Biochemist: A leucine on the last helix of C-X-C motif chemokine 2 sits in the middle of this site, and a nanobody is modelled against it.
The target sequence is MARATLSAAPSNPRLLRVALLLLLLVAASRRAAGAPLATELRCQCLQTLQGIHLKNIQSVKVKSPGPHCAQTEVIATLKNGQKACLNPASPMVKKIIEKMLKNGKSN
The starting nanobody is DVQLVESGGGLVQPGGSLRLSCAASESISRFFLMAWYRQGPGEQRELVAVIYDDGSTRYADSVKGRFTISRDNAKNMVYLLMSNLRPEDTAVYYCNRGSYGPWGQGTQVTVSS

Predicted starting complex, target first:
């Protein structure tokens, strides 16, 4: 014969109300604390070039608009290690991107 | 990260047509470009078509005049309409947002008589 043991429930309605309020406050705090803080960040590119010689380019990075910057940014890494910002609307820059896409050197 | 799911592949006879679809998990209207790649048996993955945010398009020479890339920003879809298919078009086709990955499962296109 197995006997079920009954746990005593709180008999004080004021304690129950306080416990419910505390649970609601904890739930609300967890929702608020879980949200990532959107930070205002500057775009990486302050100015852009209409193109550069392809021979000088090691790779490109295409950054889509997002929380950090409302504009598309195209950032070339040059073979000398320097970075150059390129205008995404330039036909020459699009040709550079396409060459890098073909070679697996765009990210 | 956006998830991209390719579909619409299948078995087709030479000269046939297929339309591939690429469904994105979030809005594609913010992406600078979308691209289709393909990888045939034992081959490296190659760029097939590109569509930019301004609507301009580019194609690999091997598919120019036969394939058309398009996008529907309202449905978060990118399409590849393939016409006059040839056996050398047999490959797994992948869509991509120009970051050279991550890659989805792809969709198999097989052109055989």
């Amino acid at each position: 014969m197995a006997r079920a043991t009954l746990s005593a429930a709180p008999s004080n309605p004021r304690l129950l109300r306080v416990a419910l309020l505390l649970l609601l406050l904890v739930a609300a705090s967890r929702r608020a604390a879980g949200a990532p803080l959107a930070t205002e960040l500057r775009c990486q590119c302050l100015q852009t070039l209409q193109g550069i010689h392809l021979k000088n380019i090691q790779s490109v990075k295409v950054k889509s608009p997002g929380p950090h910057c409302a504009q598309t940014e195209v950032i070339a890494t040059l073979k000398n290690g320097q970075k150059a910002c390129l205008n995404p609307a330039s036909p020459m820059v699009k040709k550079i991107i396409e060459k890098m896409l073909k070679n697996g050197k765009s990210n | 990260d956006v998830q991209l799911v390719e579909s619409g592949g299948g078995l087709v006879q030479p000269g046939g047509s297929l339309r591939l679809s690429c469904a994105a998990s979030e809005s594609i209207s913010r992406f600078f470009l979308m691209a289709w790649y393909r990888q045939g048996p034992g081959e490296q993955r190659e760029l097939v078509a590109v569509i930019y945010d301004d609507g301009s398009t580019r194609y690999a020479d091997s598919v120019k005049g036969r394939f058309t890339i398009s996008r529907d920003n309202a449905k978060n879809m990118v399409y590849l309409l393939m016409s006059n298919l040839r056996p050398e078009d047999t490959a797994v086709y992948y869509c991509n947002r120009g970051s050279y990955g991550p890659w989805g499962q792809g969709t198999q296109v097989t052109v055989s008589s």
What holds them together?

Structural biologist: The structures and outcomes here are all predictions, with no measured affinities behind them. Numbering runs sequentially along each chain, without an antibody scheme. That leucine, target L101, meets binder L33 and L47, while binder F32 rests against target V62, T72, P88 and I97. CDR2 faces the helix's K94 and E98, and CDR3 follows the target's tail, G104 to N107.

Biochemist: What does Y100Q do in the binder's CDR3?

Structural biologist: Predicted affinity rises, making this the running best. Tyrosine only leans on target G104. Glutamine keeps that contact and hydrogen-bonds to the backbone of G104 and S106, so its flexible amide seems suited to the exposed tail.

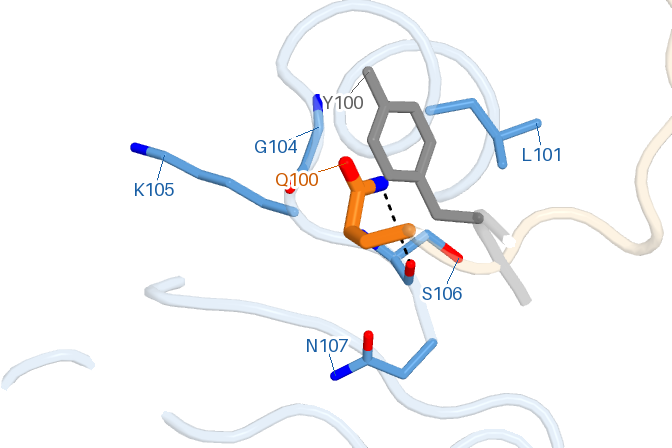
Y100Q beside target G104 and S106, with the old side chain gray, the new one orange and target residues blue. Throughout, dashed lines are the polar contacts of just the one model drawn; the text goes by what most predictions agree on, which may be fewer bonds.

Biochemist: And L33F, in CDR1?

Structural biologist: It is predicted to be tolerated, without gain, so leucine stays. The ring reaches beyond target L101 to V62 and I97, but binder G98 loses its backbone hydrogen bond to target S106 as CDR3's contacts shift. The changes may offset each other.

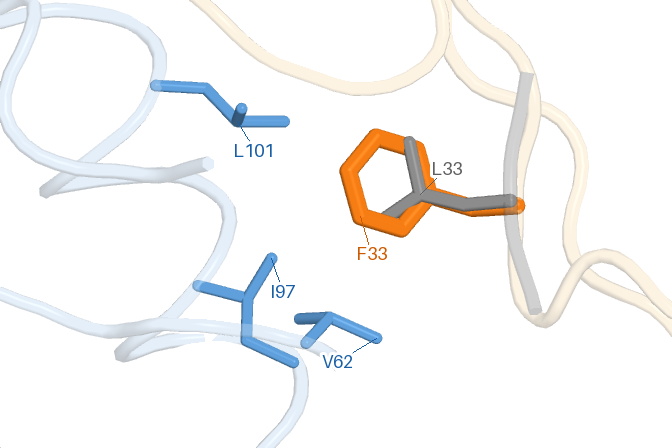
L33F with target V62, I97 and L101.

Biochemist: How does Y52R fare in CDR2?

Structural biologist: Predicted affinity falls sharply, and the variant cannot be placed reliably. Tyrosine lies against target K94 and E98, hydrogen-bonding to the former's backbone and to the latter. Arginine could pair with E98, but it lacks the ring and may be repelled by K94.

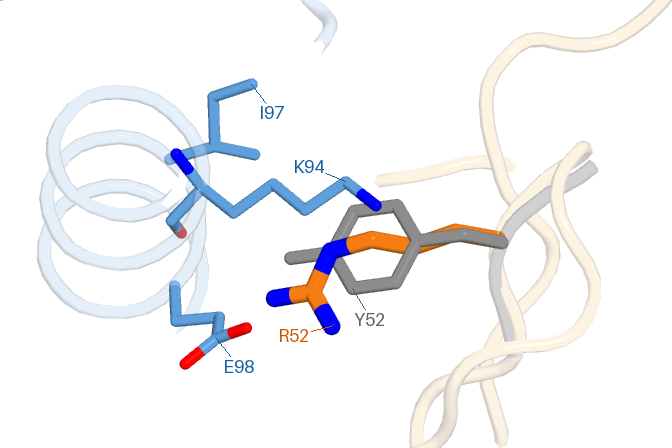
Y52R laid onto the earlier design's pose, near target K94, I97 and E98.

Biochemist: What about R58P, further along CDR2?

Structural biologist: The modelled interaction is essentially unchanged, and arginine remains. Proline gives up the salt bridge to target E98 but still touches that residue, while binder S99 gains contacts with the tail. The charge pair looks dispensable.

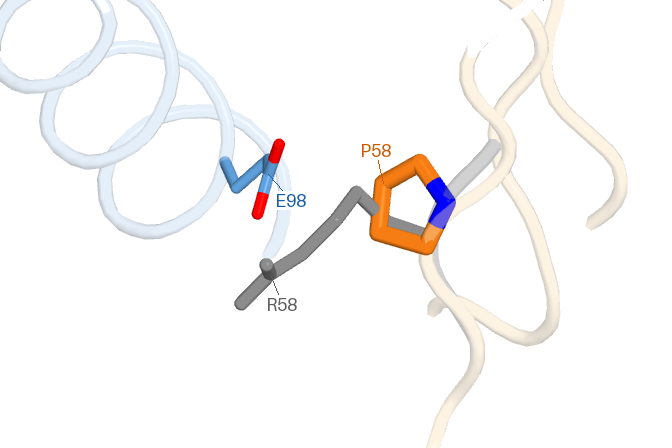
R58P beside target E98.

Biochemist: Back in CDR3, what comes of Q100S?

Structural biologist: Predicted affinity holds level, so we keep glutamine. Serine trades the backbone bonds to target G104 and S106 for a hydrogen bond to N107. The tail apparently offers alternative polar partners.

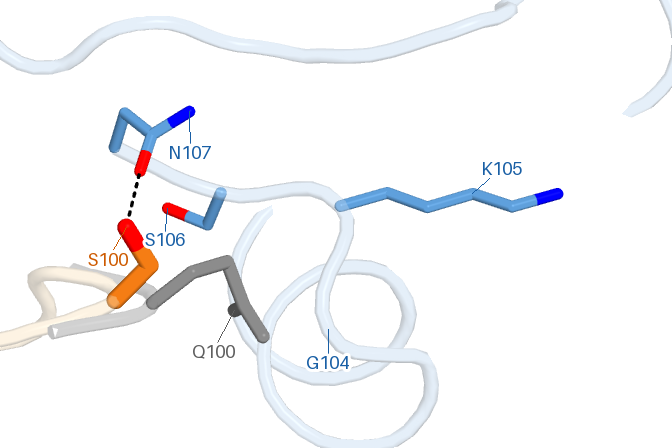
Q100S with target G104, S106 and N107.

Biochemist: And L33T?

Structural biologist: This swap is predicted to be tolerated, though it is not kept. Threonine only grazes target I97 and L101, but binder V50 now meets L101 and Y52 meets I97 while losing E98. Neighbours may be covering for the shorter side chain.

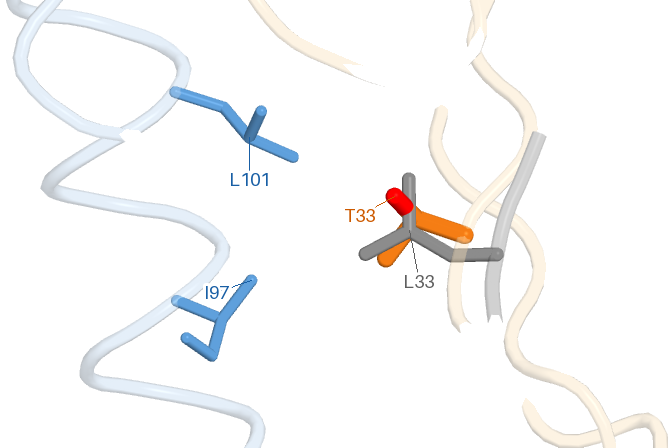
L33T near target I97 and L101.

Biochemist: What about L33D?

Structural biologist: The modelled interaction gets far weaker, with no dependable binding arrangement. Aspartate replaces leucine's greasy contact with target L101, and burying a charge there would probably be costly.

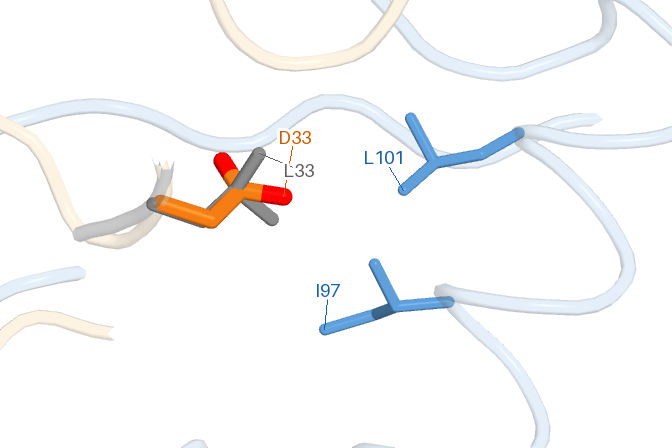
L33D laid onto the earlier design's pose, near target I97 and L101.

Biochemist: What does R97T do at the start of CDR3?

Structural biologist: It lowers predicted affinity. In the running best, this arginine hydrogen-bonds to target S64, whereas threonine makes no consistent target contact. It is probably too short to reach that loop.

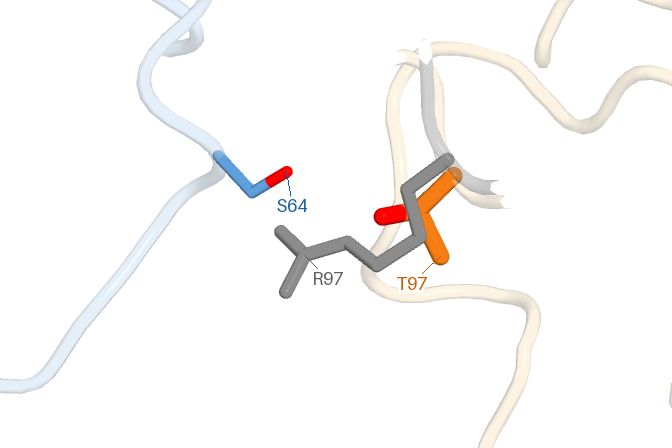
R97T with target S64.

Biochemist: How about R58H?

Structural biologist: The modelled interaction gets stronger, and histidine joins Q100 in the running best. It stays against target E98, replacing the salt bridge with a hydrogen bond. Binder S99 also gains contacts with target L101, G104 and S106. Similar CDR3 shifts accompany proline without benefit, so histidine's own fit may matter.

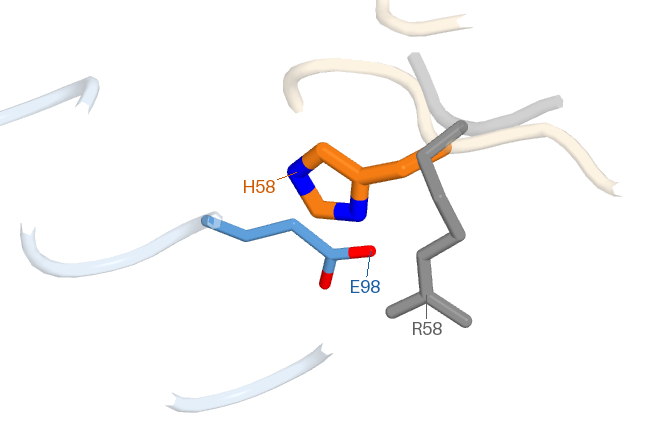
R58H beside target E98.

Biochemist: And V50F, in CDR2?

Structural biologist: That is predicted to be severely damaging, leaving no trustworthy model of the complex. Valine sits against target L101 in the running best, and a phenyl ring probably overcrowds the space.

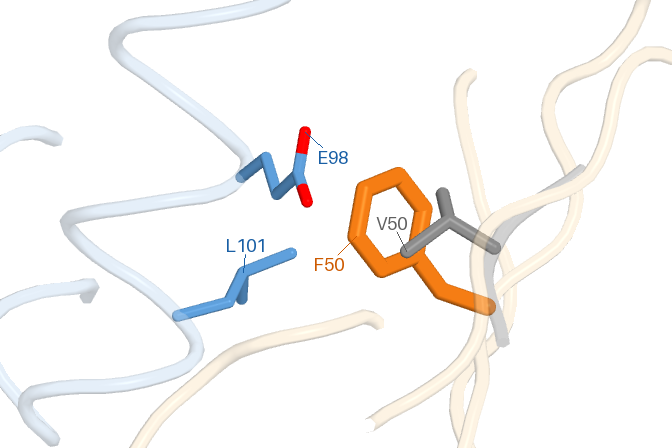
V50F laid onto the earlier design's pose, near target E98 and L101.

Biochemist: What happens with G98P in CDR3?

Structural biologist: Predicted affinity falls. Glycine just brushes target L101 and S106. Proline settles against L101, but binder L33 and S99 lose their contact with it, and S99 also leaves G104. The rigid ring may distort the loop.

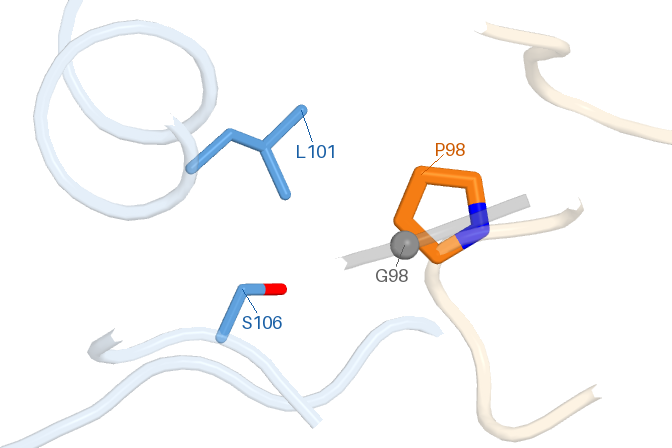
G98P with target L101 and S106.

Biochemist: And L33Q?

Structural biologist: Predicted affinity falls steeply. Leucine's firm contact with target L101 gives way to glancing ones with V62, I97, L101 and S106. Together with aspartate, this suggests the patch rejects strongly polar groups, although small, partly nonpolar threonine gets by.

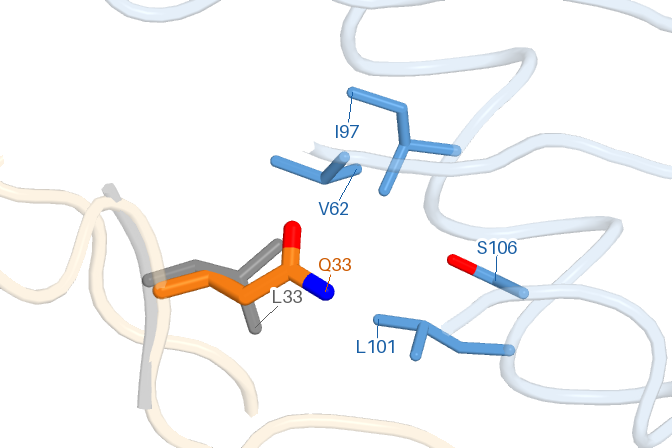
L33Q among target V62, I97, L101 and S106.

Biochemist: What does S99A do in CDR3?

Structural biologist: It weakens the modelled interaction. Serine touches target L101 and G104 and bonds to the S106 backbone through both its hydroxyl and its main chain. Alanine hardly reaches the target, and binder Q100 loses its bond to G104. The hydroxyl seems to hold this stretch in register.

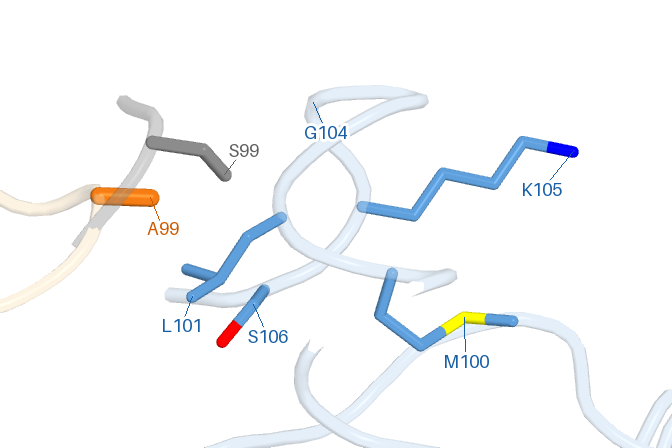
S99A with target L101, G104 and S106.

Biochemist: How does G98K fare?

Structural biologist: It is predicted to be advantageous and is carried forward with Q100 and H58. Where glycine skims target L101 and S106, lysine lies against N107. Its length may let it reach the tail without proline's backbone constraint, though no salt bridge appears.

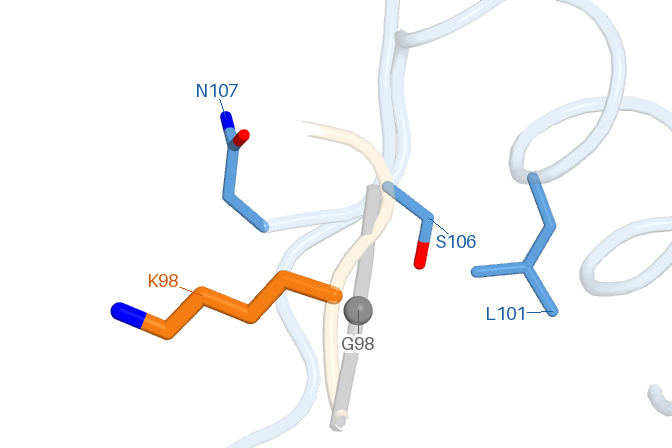
G98K with target L101, S106 and N107.

Biochemist: And H58Q?

Structural biologist: Predicted affinity is about the same, so histidine stays. Glutamine still touches target E98 but moves its hydrogen bond to the K94 backbone, and binder Y52 loses contact with E98. Either polar side chain appears to serve.

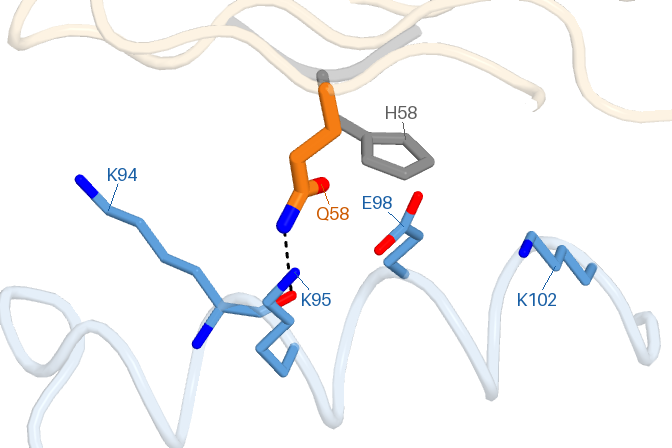
H58Q with target K94 and E98.

Biochemist: What about S99E?

Structural biologist: The swap is predicted to be damaging. Glutamate keeps the contacts with target L101 and G104 but loses serine's bonds to the K105 and S106 backbone. Binder V50 also parts from L101, and Q100 loses its G104 bond. As with alanine, the missing hydroxyl is a likely cause.

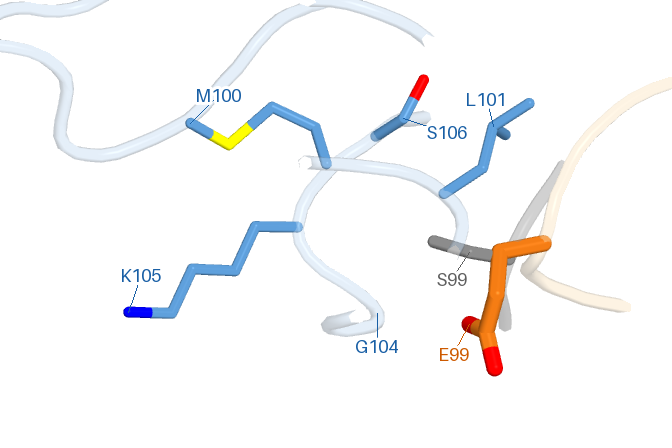
S99E with target L101, G104, K105 and S106.

Biochemist: What does Q100Y, restoring the starting residue, do?

Structural biologist: The modelled interaction gets weaker. Tyrosine drops glutamine's bond to the target G104 backbone, instead touching and hydrogen-bonding to N107. Serine makes a similar exchange without a predicted penalty, so the bulky ring may be the problem.

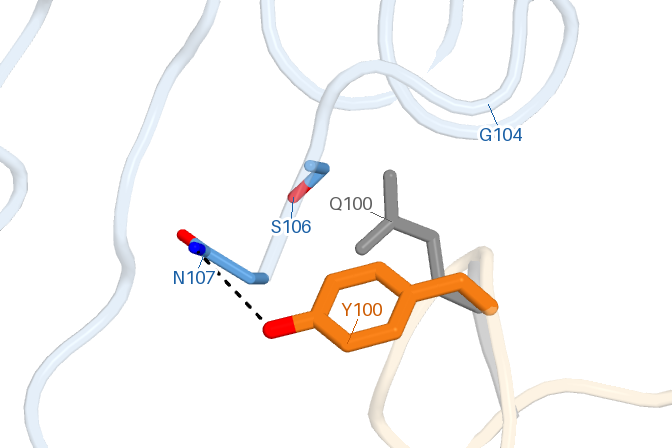
Q100Y with target G104, S106 and N107.

Biochemist: And F31L, in CDR1?

Structural biologist: Predicted affinity hardly moves, and phenylalanine stays. Both side chains only skim target S64, consistent with a position at the rim.

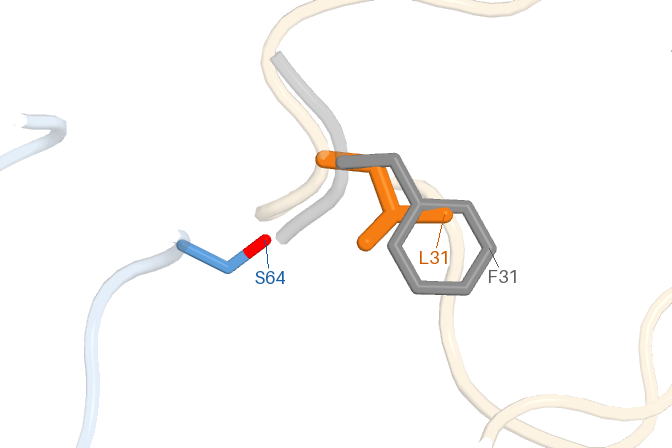
F31L near target S64.

Biochemist: Which design comes out best overall?

Structural biologist: The one carrying R58H, G98K and Y100Q. Its predicted affinity is far above the start's, and its interface is modelled with confidence.
Its sequence is DVQLVESGGGLVQPGGSLRLSCAASESISRFFLMAWYRQGPGEQRELVAVIYDDGSTHYADSVKGRFTISRDNAKNMVYLLMSNLRPEDTAVYYCNRKSQGPWGQGTQVTVSS

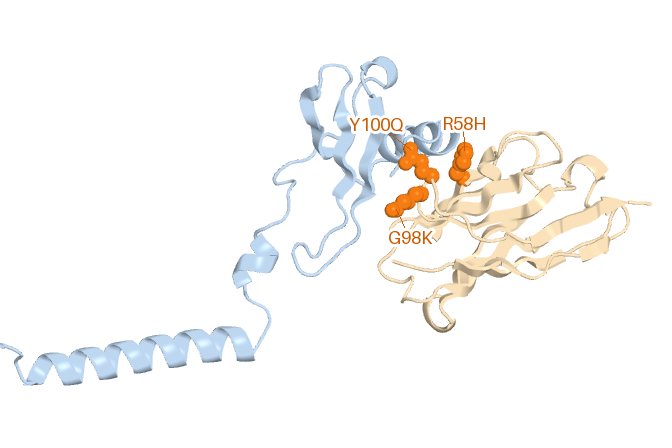
The final complex, with the target pale blue, the binder pale orange and side chains that differ from the start as orange spheres.

Biochemist: So what does this target want from a binder?

Structural biologist: The predictions favor a snug nonpolar surround for target L101, supplied by binder L33, L47 and V50, with F32 covering the patch around target V62 and I97. Position 33 accepts phenylalanine or threonine, but avoid aspartate or glutamine there, and avoid an aromatic ring at 50.

Against target K94 and E98, they favor binder Y52 over arginine, and histidine or glutamine at 58. Binder D54 forms a salt bridge with K94 and S56 hydrogen-bonds to it, although these, like F32 and L47, are never varied.

In CDR3, they favor R97 for its reach to the target's S64 loop, then lysine at 98, serine at 99 and glutamine or serine at 100 to follow the tail. Avoid shortening 97 to threonine, putting proline at 98, removing the hydroxyl at 99 or placing tyrosine at 100.